The target is an archaeal protein adenylyltransferase.

Target sequence: MSTLEDLDKSKIINLLKTNKDKLKKYYVKQIGIFGSFSRGESTSKSDIDLLIEFEDGKKDYDNYIEVIFFLEKILQRDVDVVTFEALSPYMKSKIIEETHFEKF

Starting nanobody, numbered sequentially along the chain: QVQLQESGGGLVQAGGSLRLSCAASGSISGILEMGWYRQAPGKEREFVAAILRSGNLYYRDSVKGRFTISRDNAKNTVYLQMNSLKPEDTAVYYCAAGYESGGRYRKYWGQGTQVTVSS

Structure prediction before any mutation:
């Protein structure tokens, strides 16, 4: 069942909270929502901008992709993902200011 | 930066077979996974199959045992062998690639290829 056109920040947060145990099994420490969904500017065409932090040393390509597939499944939308480990100090400061975080 | 070109779609009778191909070009070193999705008229796009860089395979339950995803690394091409086709497999099939560069993951999509299964 799809609600793509009705998706907003609050629904994303609720879906993440509901799936906390599964995300924790994938070693996800926290997920941040930024971009158009965080600013309330999303449209039916907007990809979901997510910042993902894994537990130290727990990111590998398969785990990373499995988390992305899982998030696309529960959110029913393409996701654009940035990892904490890859952020420059400047971009980290800018993104964190607008980001809502869910910890697991 | 990644281009995907599907081929191999067509018209086939129920019980028949087709093989789809998806050739990737451009900045391919960042591809972490490739796969197939499909969309029937009036329906949501749905996941069909994927192959990860590791070689791990994922399938939608309804195609498991009938469809096989494979990869030719030398050609940067992914194949979907579709056997025992049913009318409900009729859809536009899209190739997709998950690409990561500079810590940012994004999905790229092909143009789609029509598969029609007649009864």
């Amino acid at each position: 069942m799809s609600t793509l056109e009705d998706l907003d920040k609050s629904k994303i947060i609720n879906l993440l909270k509901t799936n906390k145990d599964k995300l924790k099994k994938y070693y996800v420490k926290q997920i941040g929502i930024f971009g158009s969904f965080s600013r309330g500017e999303s449209t039916s065409k907007s990809d979901i901008d997510l910042l993902i932090e894994f537990e130290d040393g727990k990111k590998d390509y398969d785990n990373y992709i499995e988390v992305i597939f899982f998030l696309e499944k529960i959110l029913q939308r393409d996701v654009d993902v940035v990892t904490f480990e890859a952020l420059s100090p400047y971009m980290k400061s800018k993104i964190i200011e607008e980001t809502h975080f869910e910890k697991f | 930066q990644v281009q995907l070109q599907e081929s191999g779609g067509g018209l086939v009778q129920a019980g028949g077979s087709l093989r789809l191909s998806c050739a990737a070009s451009g900045s391919i070193s960042g591809i972490l996974e490739m796969g197939w999705y499909r969309q029937a008229p009036g329906k949501e796009r749905e996941f069909v199959a994927a192959i990860l860089r590791s070689g791990n395979l994922y399938y939608r339950d309804s195609v498991k045992g009938r469809f096989t995803i494979s990869r030719d690394n030398a050609k940067n091409t992914v194949y979907l062998q579709m056997n025992s086709l049913k009318p409900e497999d009729t859809a536009v099939y899209y190739c997709a690639a998950g690409y990561e560069s500079g810590g940012r993951y994004r999905k790229y999509w092909g143009q789609g290829t029509q598969v029609t299964v007649s009864s």

Every structure described here, and every gain, loss or lack of change, is computed rather than measured.

The first candidate makes two substitutions in the binder, N56R in CDR2 and R106K in CDR3. N56 hydrogen-bonds to the target's D62, and R106 forms a salt bridge with its D80. The modelled interface improves, making this the running best. R56 pairs with target E66, while K106 only grazes D80. The new charge pair is the likelier source of the gain, though the substitutions are not tested separately.

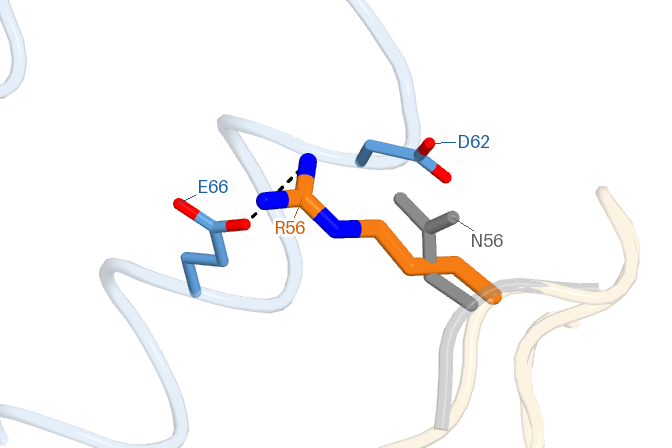
N56R beside target D62 and E66, with the old side chain in gray, the new one in orange and target residues in blue. In every panel, a dashed line is a polar contact in that particular model; the description keeps to bonds found in a majority of the models.

Next comes E33Y in CDR1, where the glutamate lies against target I65 and F69. The predicted effect is positive, and the substitution is kept. Y33 meets the same two residues, and an aromatic ring probably suits that hydrophobic surface better than a carboxylate does. CDR3 also adjusts, with K106 gaining a salt bridge to target D80 and R104 losing one to target D49.

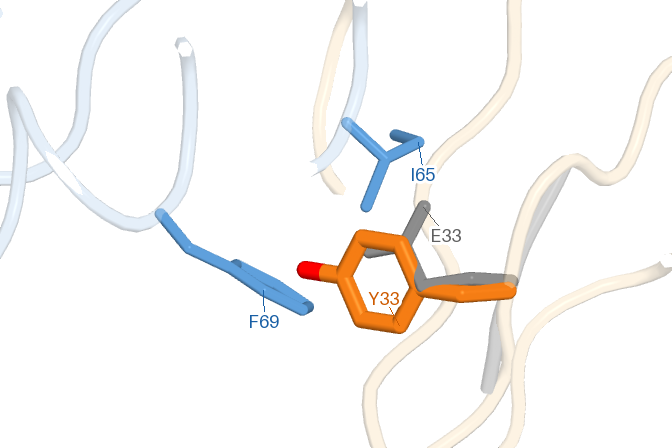
E33Y with target I65 and F69.

Y58W and E100L are tried together. Y58 in CDR2 hydrogen-bonds to target E66, while E100 in CDR3 pairs with target K59 and rests on Y64. The modelled interaction is essentially unchanged, so the running best stays. W58 spreads over target I65, E66 and F69, and L100 contacts Y61 and Y64. The added packing may simply offset the lost polar bonds.

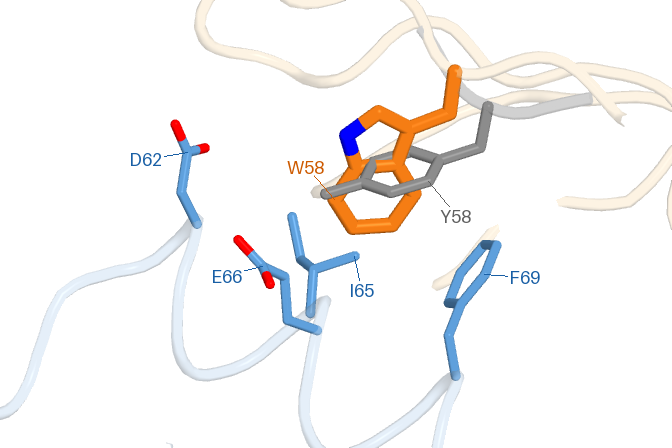
Y58W with target D62, I65, E66 and F69.

Another candidate combines L52R with E100D. L52 in CDR2 sits against target D62 and I65, and E100 again starts beside target K59 and Y64. This pair is predicted to bind worse and is dropped. R52 makes salt bridges to target D62 and E66, but the binder's S54 loses its bond to D62, and its A50 leaves F69. D100 gives up K59 and hydrogen-bonds to Y64. The arginine may cost its neighbours more than it contributes.

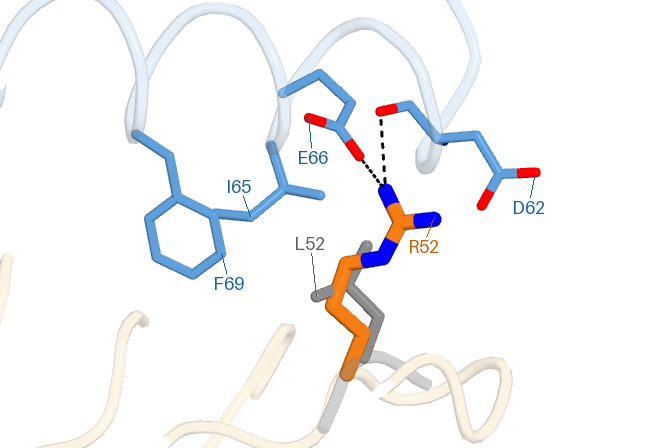
L52R with target D62, I65, E66 and F69.

E100D is then made alone, shortening the side chain that reaches target K59 and Y64. The predicted effect is neutral, and the running best stands. A hydrogen bond to Y64 replaces the K59 salt bridge, apparently an even trade. That points to L52R as the liability in the previous pair.

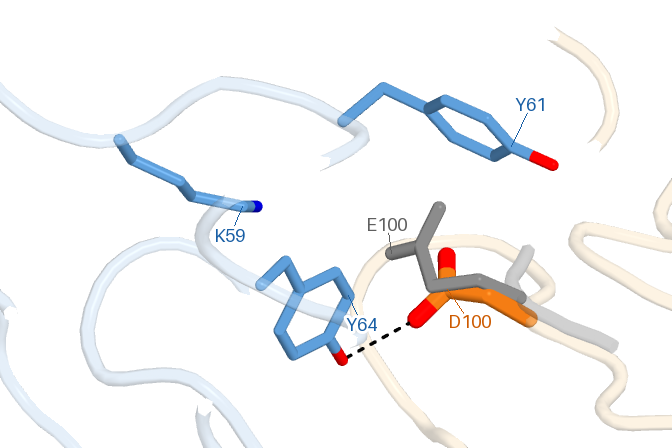
E100D with target K59, Y61 and Y64.

G102S adds a small side chain to a CDR3 glycine that only brushes target A86. The modelled interface holds steady, and the substitution is not adopted. Serine makes just as little contact, so it presumably has little to offer or disturb.

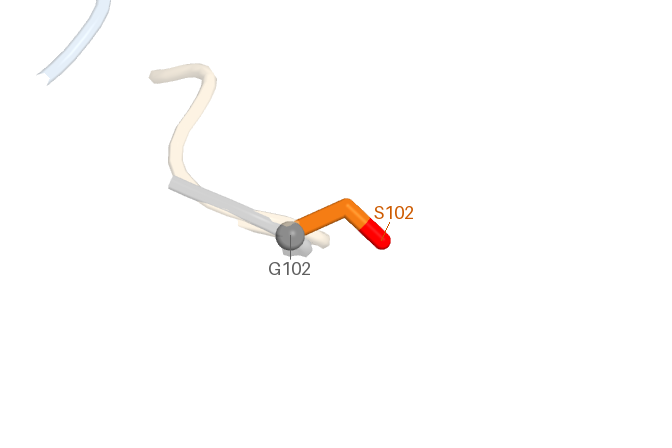
G102S, with no target residue close enough to be drawn.

L52Y now accompanies E100D, replacing the leucine on target D62 and I65 and the glutamate on target K59 and Y64. The modelled interaction gets stronger, and both substitutions enter the running best. Y52 keeps the leucine's contacts, extends to target E66 and F69, and hydrogen-bonds to E66 in place of the binder's Y58. Since E100D alone is neutral, the tyrosine probably deserves the credit: its ring can cover the hydrophobic part of the helix while its hydroxyl serves the acidic edge.

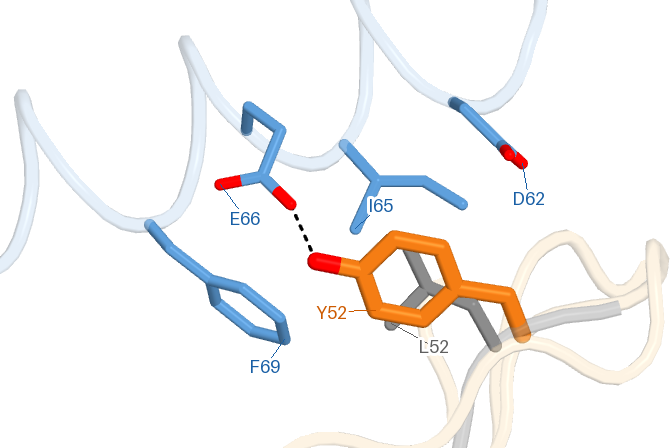
L52Y with target D62, I65, E66 and F69.

G103F and K106F put two rings into CDR3. G103 hydrogen-bonds to target T83, backbone to backbone, and K106 forms salt bridges with target D47 and D80. The modelled interface deteriorates, and neither is kept. F103 only skims the target around T83, without the hydrogen bonding, and F106 cannot replace the charge pairs. D100 also loses target Y64. Either substitution could account for the decline.

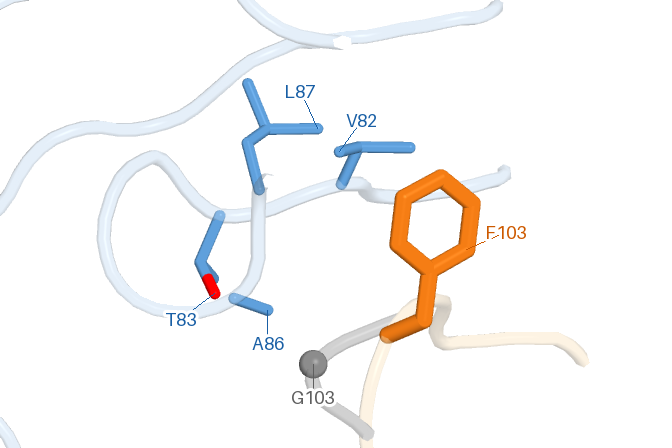
G103F with target V82, T83, A86 and L87.

The next candidate carries L32F and G103L. L32 in CDR1 nestles among target Y61, Y64 and I65, and G103 holds the backbone link to target T83. The predicted effect is strongly negative, and the pair is discarded. The model cannot place this binder reliably, so there are no new contacts to interpret. Crowding at either position is plausible, but only a guess.

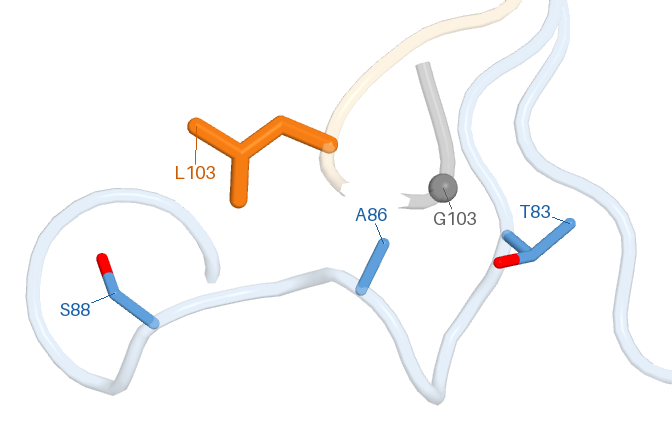
G103L with target T83, A86 and S88.

Y52T and Y105F change two binder tyrosines. Y52 spans target D62, I65, E66 and F69, while Y105 in CDR3 lies on target I68 and V81 and pairs with the V81 backbone. The modelled interaction gets weaker, leaving the running best in place. F105 reproduces the tyrosine's contacts, whereas T52 retains only I65. Lost coverage at position 52 seems the likelier cause, even though the binder's Y58 recovers its bond to E66.

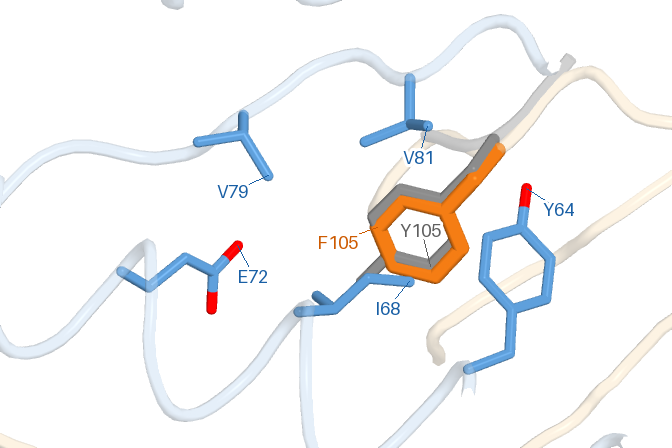
Y105F with target Y64, I68, E72, V79 and V81.

Y33W enlarges the ring lying on target I65 and F69, and R53F replaces a CDR2 arginine that hardly reaches target Y61. This candidate is predicted to bind about as well as the running best and does not replace it. W33 keeps the same partners and F53 settles against Y61, but the binder's A50 loses F69. Small gains and losses may cancel.

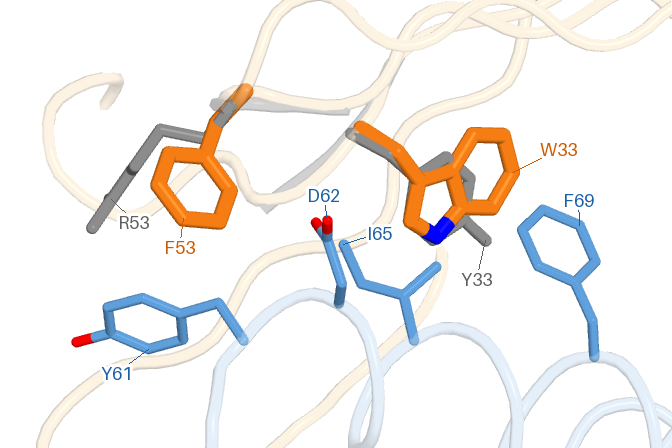
Y33W and R53F with target Y61, D62, I65 and F69.

S54N and D100W alter two binder residues that hydrogen-bond to target D62 and Y64, respectively. The modelled interface deteriorates sharply, and both are rejected. N54 still bonds to D62, and W100 exchanges its hydrogen bond for contact with target Y64, I68, V81 and T83. Elsewhere, Y33 loses target I65, Y52 loses D62 and K106 loses D47. The bulky indole may shift the binder off its other contacts, although a cost from N54 cannot be excluded.

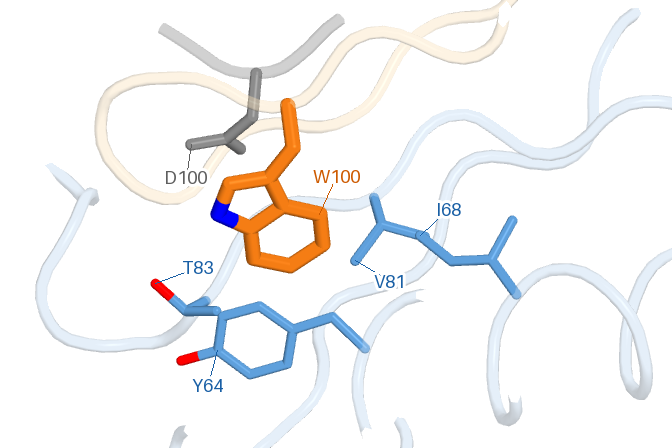
D100W with target Y64, I68, V81 and T83.

Y52L restores the original leucine in place of the ring covering target D62, I65, E66 and F69. With it comes K107R, at a CDR3 lysine paired with target E72 and D78. The candidate is predicted to bind far worse and is set aside. R107 keeps both salt bridges, but L52 reaches only D62 and I65, and the binder's K106 loses target D47 and D80. Removing the tyrosine probably explains part of the drop, and the arginine may add to it by unsettling CDR3.

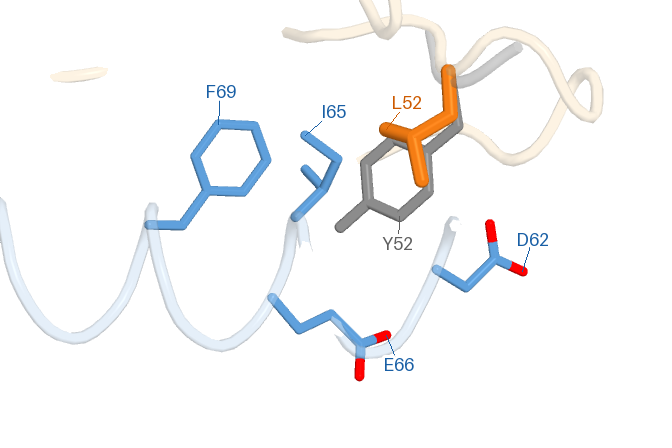
Y52L with target D62, I65, E66 and F69.

Y52R is paired with D100T, replacing the binder side chains that hydrogen-bond to target E66 and Y64. The modelled interaction gets much weaker, so the running best is retained. R52 pairs with target D62 and E66 but misses F69, and T100 scarcely meets Y64. As with the earlier arginine, S54 loses its bond to target D62, suggesting that the two compete for this carboxylate.

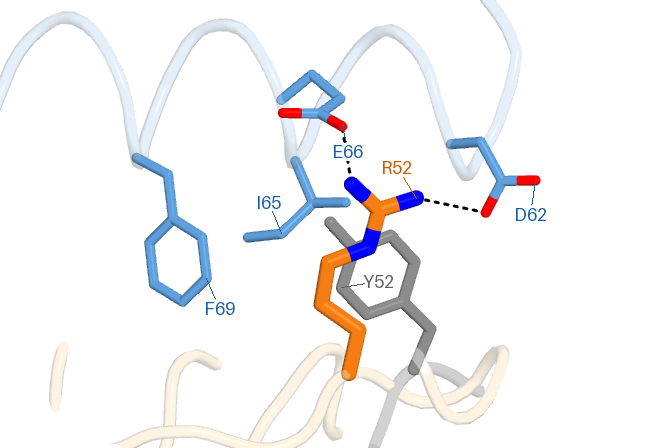
Y52R with target D62, I65, E66 and F69.

Y105R, on its own, replaces the ring that rests on target I68 and V81. The predicted effect is large and negative, and the tyrosine stays. No dependable binding geometry emerges, so contacts cannot explain the result. A reasonable inference is that this hydrophobic spot accommodates a flexible, charged side chain poorly.

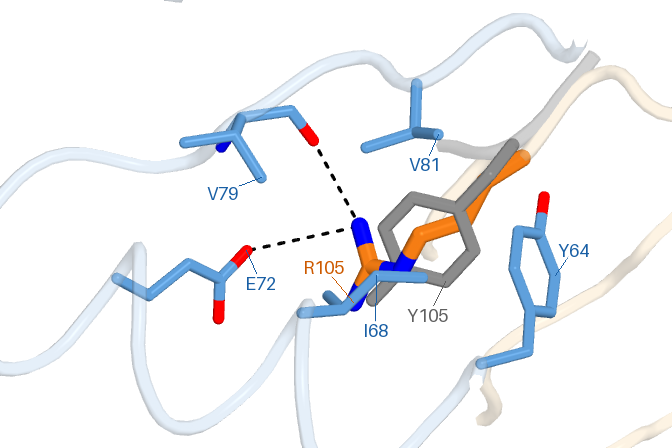
Y105R with target Y64, I68, E72, V79 and V81.

Another candidate joins Y52R to S101T. Y52 lies across the target helix from D62 to F69, while S101 in CDR3 has no consistent target contact. The modelled interface deteriorates markedly, and neither is carried forward. T101 also finds no steady partner. R52 again pairs with target D62 and E66 at the expense of F69 contact and the bond from the binder's S54. The recurring pattern implicates the arginine, whose salt bridges seem a poor exchange for the ring.

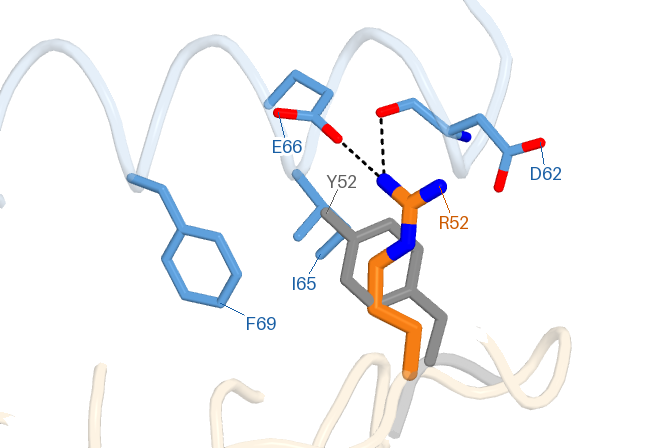
Y52R beside target D62, I65, E66 and F69.

G103P and Y105F change the binder residues whose backbones pair with target T83 and V81. The modelled interaction becomes far weaker, and the pair is dropped. F105 again preserves its contacts, but P103 loses the bonding to T83, and D100 comes away from target Y64. Proline has no amide hydrogen and restricts the backbone, which makes it the probable cause.

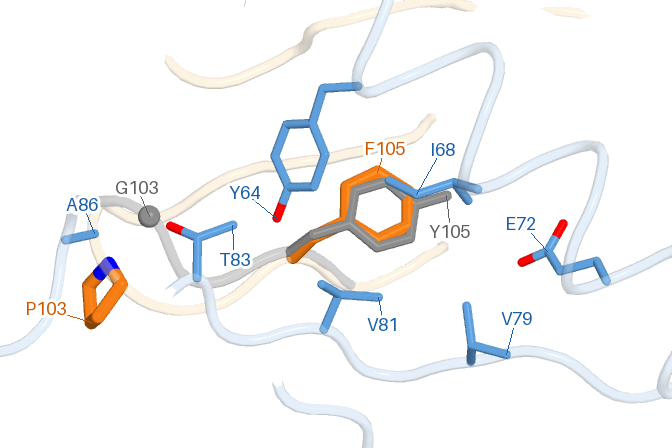
Y105F and G103P with target residues including I68, V81, T83 and A86.

Y105W and K106R enlarge the ring on target I68 and V81 and the cation paired with target D47 and D80. This candidate is predicted to bind much worse and is not kept. W105 adds contacts with target Y64 and I65, yet R106 makes neither salt bridge, and the binder's R56 loses target E66. The extra packing may displace these charge pairs, though the two substitutions cannot be disentangled.

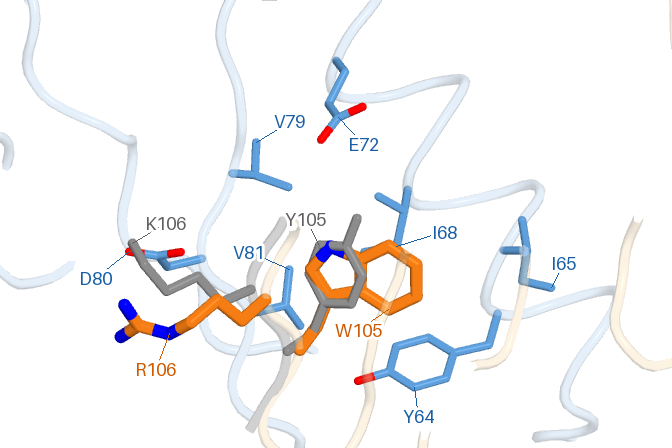
Y105W and K106R with target residues including Y64, I65, I68, D80 and V81.

The overall best carries E33Y, L52Y, N56R, E100D and R106K. It is predicted to bind far better than the starting nanobody, with a confidently modelled interface.

Final sequence: QVQLQESGGGLVQAGGSLRLSCAASGSISGILYMGWYRQAPGKEREFVAAIYRSGRLYYRDSVKGRFTISRDNAKNTVYLQMNSLKPEDTAVYYCAAGYDSGGRYKKYWGQGTQVTVSS

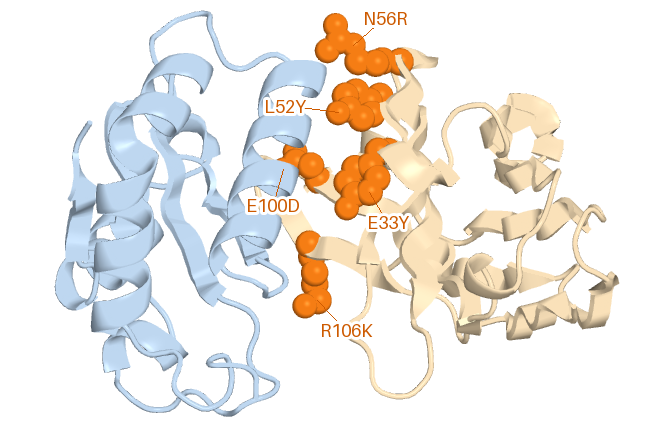
The whole final complex, with the target in pale blue, the binder in pale orange and side chains that differ from the start as orange spheres.

Against the target's helix, the predictions favor hydrophobic cover with polar groups at its edges. Binder L32 sits among target Y61, Y64 and I65, and tyrosines at 33 and 52 cover I65 and F69, with Y52 also bonding to E66. These tyrosines are the best-supported gains. Around them, binder S54 and R56 engage target D62 and E66, and position 100 accepts either aspartate or glutamate beside target Y64.

Along the target's strand, they favor glycine at binder position 103 and a tyrosine-sized ring at 105, preserving the backbone pairing with target T83 and V81. Lysines at 106 and 107 complement target D47, D80, E72 and D78, and framework W109 also bonds to D78.

The predictions disfavor arginine at binder position 105 and, judging from paired substitutions, arginine or smaller side chains at 52, bulk or proline at 103, and possibly tryptophan at 100 or 105. Added contacts tend not to help when they come at the cost of the surrounding hydrogen bonds, charge pairs and ring packing.